The target is a DUF2147 domain-containing protein.

Target sequence: MRNFLILTIGTAVFLFGAKPQDGIEGVWLSENGQMKVEIYENGDVQNGKIVWLAEPTDSRGALKLDENNPEKKLRDRPLMGMDIMEGLQFRNGQWEGSLYAAKRGVTTDVKVRKAKEDELLITVSYRGFSRQQTWKRASL

Starting minibinder: EELSREELQAMFEKLFPLMERLDERYEAGEIGDEDVVAELKQFLERELPDHSPEARARVLNRFMDAYLRYIEYGEEAKPQ

Structure prediction before any mutation:
């Protein structure tokens, strides 16, 4: 047994830290491969923002905007950098919050758990139906 | 009892506008989740009267999976 962490000082903070074993922070690639979302700590919750798009511009070369947002004054904001997951709190073994689907301008309920170190299981609920999808850990 | 890919596609083409109308009524506060589910089930009972309840449920689940992918990613609502 080599042991360079246990023998050092007796007040060691272990490498797995005090965070829940179910942490979901990081950059993740959506199941369809079209976006990467960074999940990050925001106060007492976790949010997720778009950090990469496979197609960041429309056919005219303009940056894609949140043009279908129900609030007219938000329609000029870029998709890139926008929070689409909000208010994720850990409950009942998984993270629960909302997911904004910009393609249709609707908000859904979402549950997120880490199925593997490199895989998230995402459950989206809408109008009494649910769909599961897998996002894979990624880098920018 | 299982619908062919072509039959499923035809059913999806009927279900899609129904679901969009249900979304509008939902956003207007006229109906809730239970009403959306019930309307879709009733539609399939009328369209597929000779299929089992289990076969109709499979069609509904496949459609809603496609519809959720449509609202999330903009993908066409077609059978997988």
């Amino acid at each position: 047994m080599r042991n360079f962490l246990i023998l050092t000082i007796g007040t060691a903070v272990f490498l797995f830290g005090a965070k829940p074993q179910d942490g979901i922070e990081g950059v993740w690639l959506s199941e369809n491969g079209q976006m990467k979302v960074e999940i990050y700590e925001n106060g007492d919750v976790q949010n997720g923002k778009i950090v990469w798009l496979a197609e960041p511009t429309d056919s005219r070369g303009a940056l894609k905007l949140d043009e279908n947002n129900p609030e007219k004054k938000l329609r000029d904001r870029p998709l890139m950098g926008m929070d689409i997951m909000e208010g994720l709190q850990f409950r009942n073994g998984q993270w629960e919050g909302s997911l904004y689907a910009a393609k249709r301008g609707v908000t859904t309920d979402v549950k997120v758990r880490k199925a593997k170190e490199d895989e998230l299981l995402i459950t989206v609920s809408y109008r009494g139906f649910s769909r599961q999808q897998t996002w894979k850990r990624a880098s920018l | 009892e299982e619908l062919s890919r072509e039959e499923l596609q035809a059913m999806f083409e009927k279900l899609f506008p129904l679901m969009e109308r249900l979304d509008e009524r939902y956003e207007a506060g006229e109906i809730g989740d239970e009403d959306v589910v019930a309307e879709l089930k009733q539609f399939l009972e009328r369209e597929l009267p000779d299929h089992s309840p289990e076969a109709r449920a499979r069609v509904l689940n496949r459609f809603m999976d496609a519809y959720l992918r449509y609202i999330e990613y903009g993908e066409e609502a077609k059978p997988q």

All structures and binding outcomes here are computed predictions, with no experiment behind them.

The first candidate changes Glu27 to Lys in the binder's helix 1, and its predicted binding is on par with that of the starting design. Glu27 forms a salt bridge with the target's Arg127, whereas lysine only grazes that residue and Tyr126. The bridge seems dispensable, perhaps because the binder's Asp23 also pairs with the arginine. The starting design remains the parent sequence.

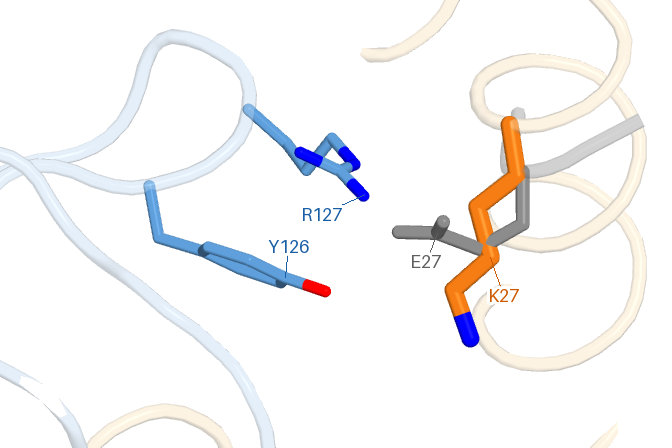
Glu27 to Lys, with the old side chain in gray, the new one in orange and the target's Tyr126 and Arg127 in blue. Only one of the repeated predictions is pictured each time, with dashes for its possible hydrogen bonds; the description keeps to bonds found in a majority of the models.

Combining Tyr26 to Trp, Asp33 to Phe and Asp65 to Glu, one in each helix, gives a weaker predicted binder. Tryptophan still rests against the target's Arg127, and glutamate keeps the salt bridge to its Arg131. Residue 33 trades contact with the target's Arg127 for Phe129, which gains the binder's Val36 as a neighbor but loses Leu40 and Leu60. Disturbed packing around that ring may be the cost, though no single mutation can be blamed. None is kept.

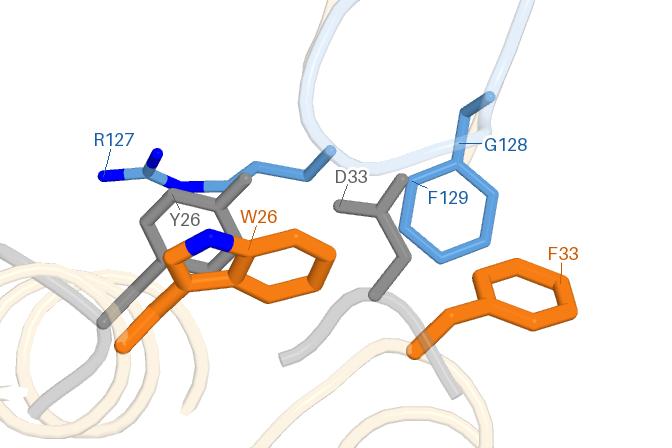
Asp33 to Phe and Tyr26 to Trp beside the target's Arg127, Gly128 and Phe129.

What Met19 to Phe, Tyr26 to His and Tyr73 to Asn produce together is tighter predicted binding. In helix 1, Phe19 reaches the target's Tyr126 as well as Arg127, and His26 adds a hydrogen bond to that arginine. In helix 3, Asn73 hydrogen-bonds to the target's Asn32, where tyrosine leaned on Asn32 and bonded to Gln133. The binder's Glu72 loses touch with the target's Val124. The credit cannot be divided, and all three mutations enter the parent sequence.

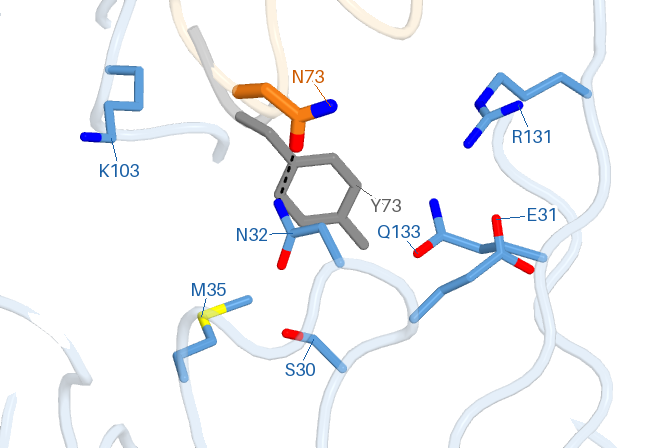
Tyr73 to Asn among target residues including Asn32, Arg131 and Gln133.

Next comes Glu72 to Leu in helix 3, whose modelled binding matches that of the parent sequence. Leucine gives up a salt bridge to the target's Arg131 and a hydrogen bond to its Gln133, and settles against its Val124. Hydrophobic contact plausibly offsets the polar losses. Glu72 stays.

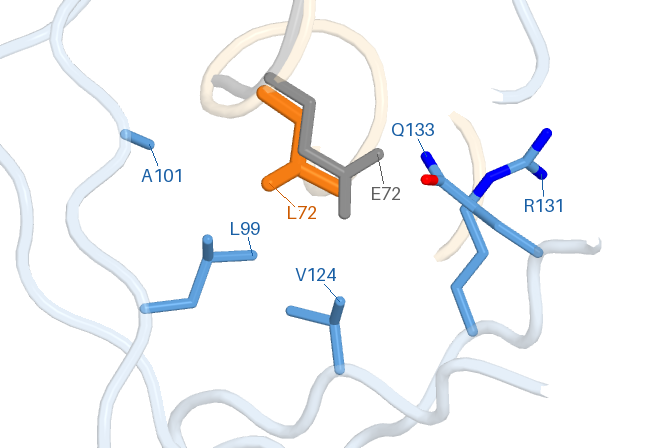
Glu72 to Leu near the target's Val124, Arg131 and Gln133.

With Glu72 to Arg instead, the candidate is predicted to be a far weaker binder. Arginine keeps the hydrogen bond to the target's Gln133 and finds a salt bridge with its Glu31, but puts a positive charge beside its Arg131. Since leucine shows that the acid can be spared, repulsion is the likely problem. The mutation is dropped.

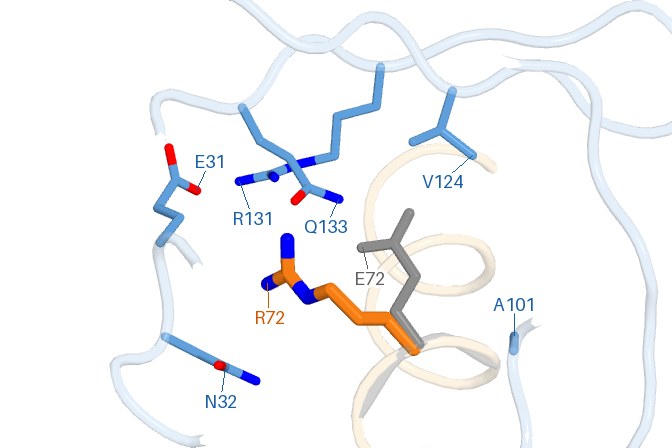
Glu72 to Arg with the target's Glu31, Arg131 and Gln133.

Asp23 to Glu, Met64 to Tyr and Glu72 to Lys together produce much weaker computed binding. The complex cannot be modelled reliably, so the new contacts are unknown. In the parent sequence, which stands, Asp23 holds the target's Tyr126 and Arg127, and Met64 lies against its Phe129. Lys72 could repeat the repulsion suspected for arginine, but any of the three may be responsible.

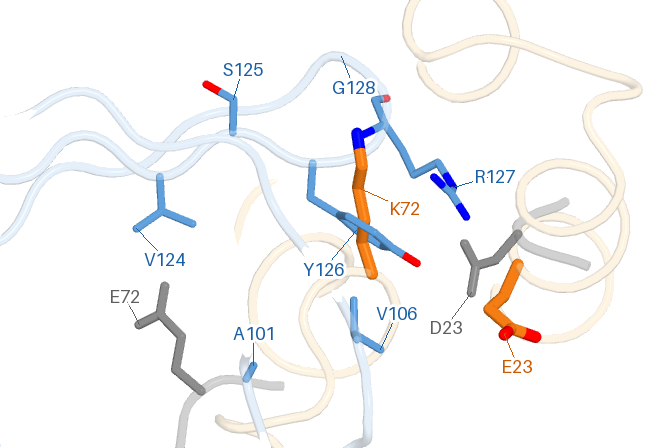
Glu72 to Lys and Asp23 to Glu overlaid on the earlier pose, with target residues including Val124, Tyr126 and Arg127.

For Leu68 to Phe, in helix 3, predicted binding is stronger than that of the parent sequence. Leucine already touches the target's Tyr126, Phe129, Ser130 and Arg131, and the ring keeps these while extending to Val124. Nearby, the binder's Phe19 gains contact with the target's Phe129, its Val37 meets Gly128, and its Asn61 makes a backbone hydrogen bond with Arg131. The binder's Arg69 no longer crowds that like-charged arginine, although its Asp33 loses a hydrogen bond to the target's Gly128 backbone. The broad ring appears to seat the binder better on these strands, and Phe68 is carried forward.

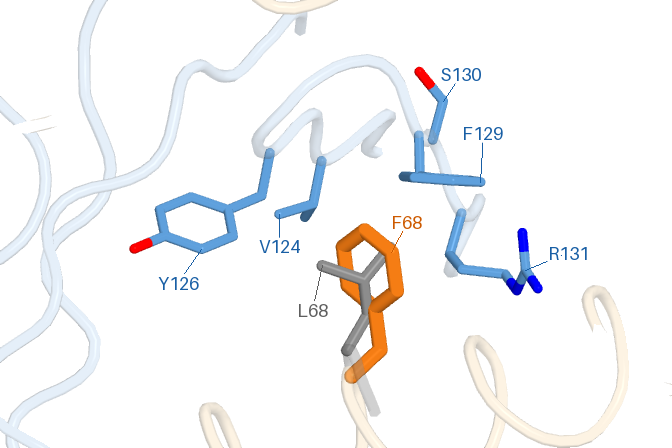
Leu68 to Phe against the target's Val124, Tyr126, Phe129, Ser130 and Arg131.

As a variant of this new parent sequence, Glu76 to Asp is expected to be an equally effective binder. Neither acid makes lasting contact with the target from this loop position. A salt bridge appears between the binder's Glu20 and the target's Arg104 without evident benefit, and Glu76 is retained.

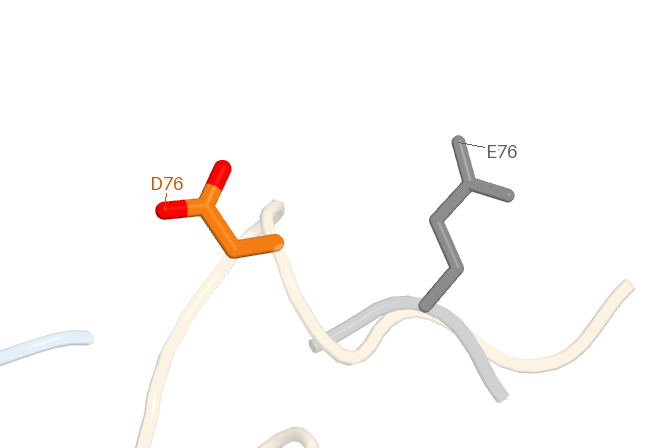
Glu76 to Asp, with the old binder superposed on the new pose and no target residue close enough to draw.

What Asp33 to Asn produces in helix 2 is far weaker predicted binding. Aspartate sits against the target's Arg127 and Gly128, while asparagine hydrogen-bonds to their backbone and touches Phe129. The binder shifts, and although its Asp23, His26 and Val36 pick up contacts, its Phe19 loses the target's Tyr126, Arg127 and Phe129. The new hydrogen bonds apparently cannot repay that lost packing, so Asp33 stays.

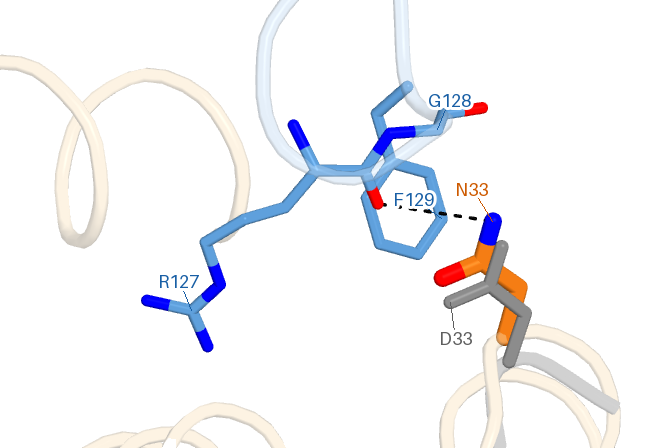
Asp33 to Asn by the target's Arg127, Gly128 and Phe129, with the old binder superposed on the new pose.

The next candidate carries Glu27 to Ser, Phe68 to Tyr and Glu72 to Thr, and its computed binding falls far below that of the parent sequence. No dependable structure emerges. Positions 27 and 72 have each tolerated losing their acid, which casts suspicion on a hydroxyl added where Phe68 meets the target's Val124, Tyr126 and Phe129. That mutation is not tested alone, however, and all three are discarded.

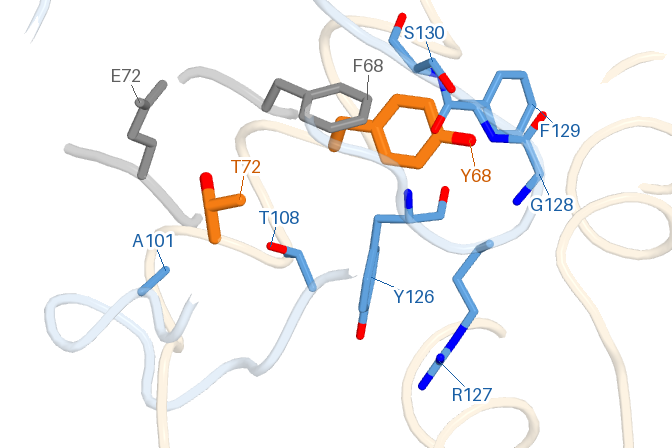
Phe68 to Tyr and Glu72 to Thr overlaid on the earlier pose, with target residues including Tyr126, Phe129 and Ser130.

Leu40 to Phe, in helix 2, makes a much weaker predicted binder and is not kept. Leucine helps cradle the target's Phe129. The candidate's placement is too uncertain to read contacts from, but a bulkier, rigid ring probably overfills the space that the target's own ring needs.

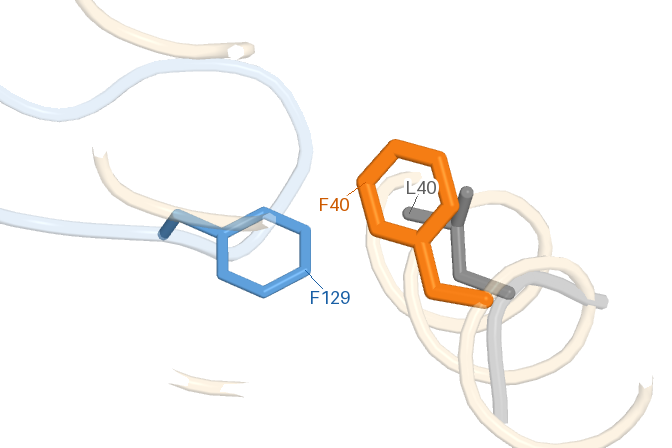
Leu40 to Phe overlaid on the earlier pose beside the target's Phe129.

Leu60 to Phe, Phe68 to Asp and Ile71 to Gln, all in helix 3, yield far weaker modelled binding. The original residues are hydrophobic partners for the target: Leu60 for Phe129, Phe68 for the surrounding strand surface, and Ile71 for Val106 and Tyr126. With no trustworthy complex to inspect, both crowding and the cost of burying polar groups remain plausible. The parent sequence is unchanged.

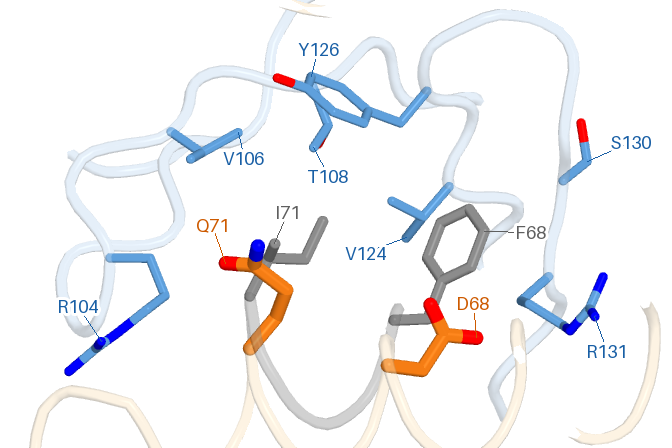
Phe68 to Asp and Ile71 to Gln overlaid on the earlier pose, with target residues including Val106, Val124 and Tyr126.

In the case of His51 to Lys, predicted binding is level with that of the parent sequence. This loop position has no persistent target contact with either side chain, which fits the result. His51 remains.

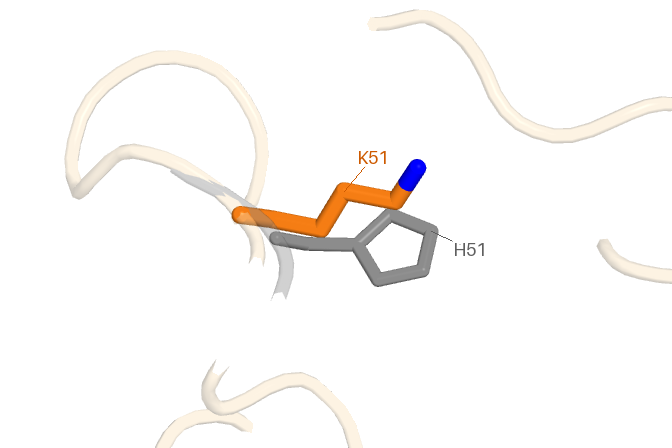
His51 to Lys, with no target residue near enough to draw.

The Asp33 to Tyr candidate is computed to be a far weaker binder and is set aside. Tyrosine touches the target's Arg127 and Gly128 as aspartate does, while the binder's Asn61 loses a hydrogen bond to the target's Arg131. These contacts hardly explain so large a drop. Asparagine also fares badly here, so a negative charge near Arg127 may matter.

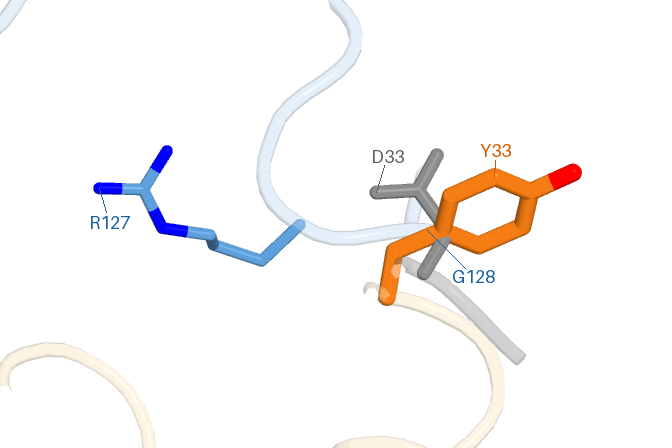
Asp33 to Tyr next to the target's Arg127 and Gly128.

What Phe19 to Tyr, Asp65 to Glu and Phe68 to Pro produce is much weaker predicted binding, with no reliable docking. Proline removes the ring that covers the target's strands and probably distorts helix 3. The other mutations could contribute, since Phe19 meets the target's Tyr126 and Phe129 and Asp65 pairs with its Arg131. None is adopted.

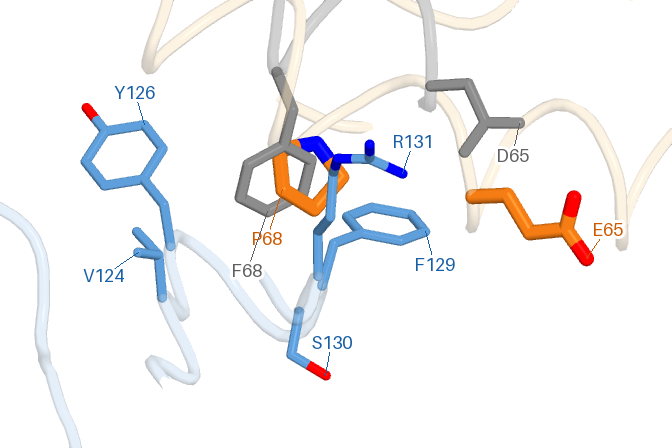
Phe68 to Pro and Asp65 to Glu with the target's Val124, Tyr126, Phe129, Ser130 and Arg131.

Turning to Met64 to Leu in helix 3, expected binding is far weaker than that of the parent sequence. Methionine lies against the target's Phe129, and the leucine candidate cannot be placed with any certainty. Hydrophobicity alone seems insufficient: a flexible, unbranched chain may fit around the ring where a branched one cannot. Met64 stays.

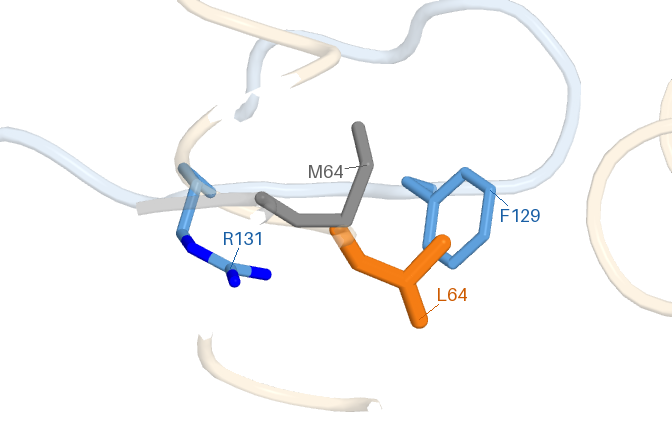
Met64 to Leu overlaid on the earlier pose near the target's Phe129 and Arg131.

Asn73 to Tyr, which restores the starting residue, gives an equally effective predicted binder. The hydrogen bond to the target's Asn32 gives way to packing against it, and the binder's Asp65 adds contact with the target's Arg131. Asn73 is retained, but the reversal suggests that the earlier joint gain owes more to Phe19, His26 or both.

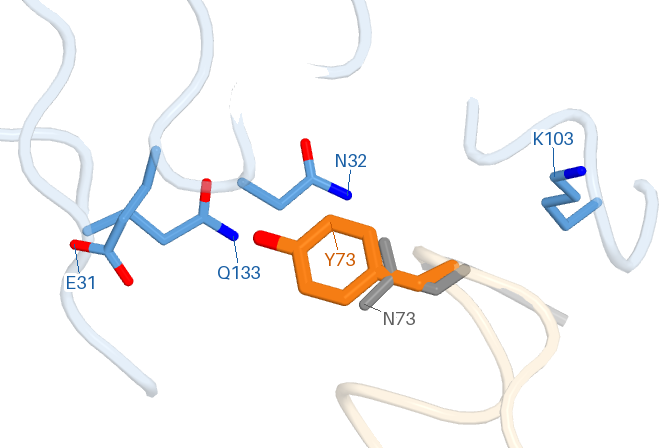
Asn73 to Tyr among the target's Glu31, Asn32, Lys103 and Gln133.

Val36 to Gln, in helix 2, leaves predicted binding essentially unaltered. Valine only brushes the target's Arg127 and Phe129, and the longer glutamine rests against Arg127. This seemingly peripheral contact brings no clear advantage, so Val36 stays.

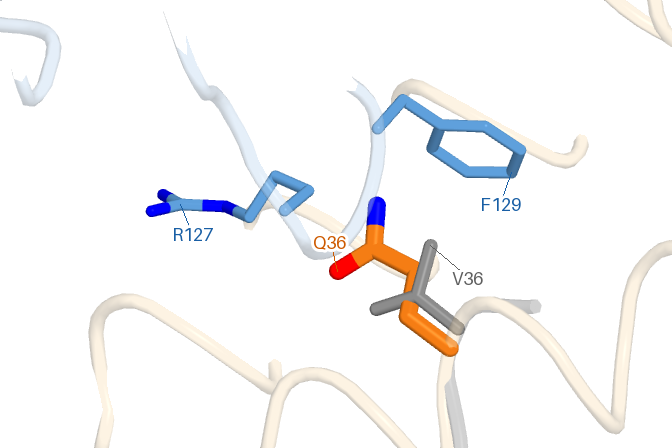
Val36 to Gln beside the target's Arg127 and Phe129.

The best design overall is the candidate that adds Leu68 to Phe to the earlier Met19 to Phe, Tyr26 to His and Tyr73 to Asn. It is predicted to bind far better than the start, and its interface is modelled with confidence.

Final sequence: EELSREELQAMFEKLFPLFERLDERHEAGEIGDEDVVAELKQFLERELPDHSPEARARVLNRFMDAYFRYIENGEEAKPQ

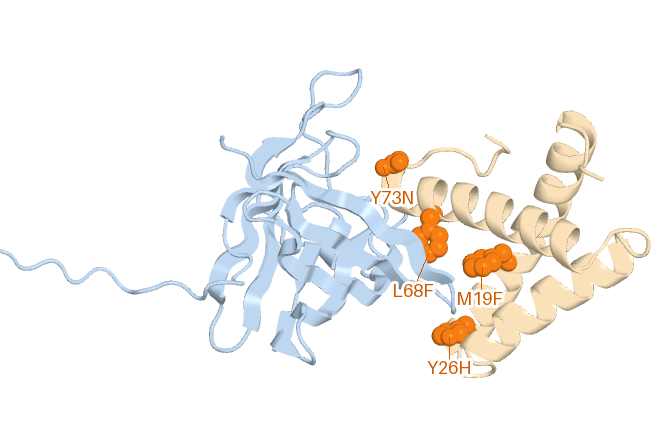
The final complex, with the target in pale blue, the binder in pale orange and the side chains that differ from the start as orange spheres.

The predictions favor, above all, a close hydrophobic fit around the target's Tyr126 and Phe129. On the binder, phenylalanine at 68 is the one individually demonstrated gain, supported by Phe19 and Ile71 against Tyr126. Val37, Leu40, Leu60 and Met64 surround the target's Phe129, and shape appears to count here, since even Leu40 to Phe or Met64 to Leu is very costly.

Around this core, the predictions favor acidic and hydrogen-bonding partners for the target's arginines: Asp23, His26 and Asp33 for Arg127, Asn61 and Asp65 for Arg131, and Tyr70 for Arg104. Of these binder residues only Asp33 is mutated alone, and it tolerates neither asparagine nor tyrosine. Binder positions 27, 36 and 73 and loop positions 51 and 76 accept the single mutations tried, and 72 takes either glutamate or leucine. The models argue against positive charge at 72, extra bulk or branching against the target's Phe129, and, on the less certain evidence of combined mutations, a polar residue or proline at 68.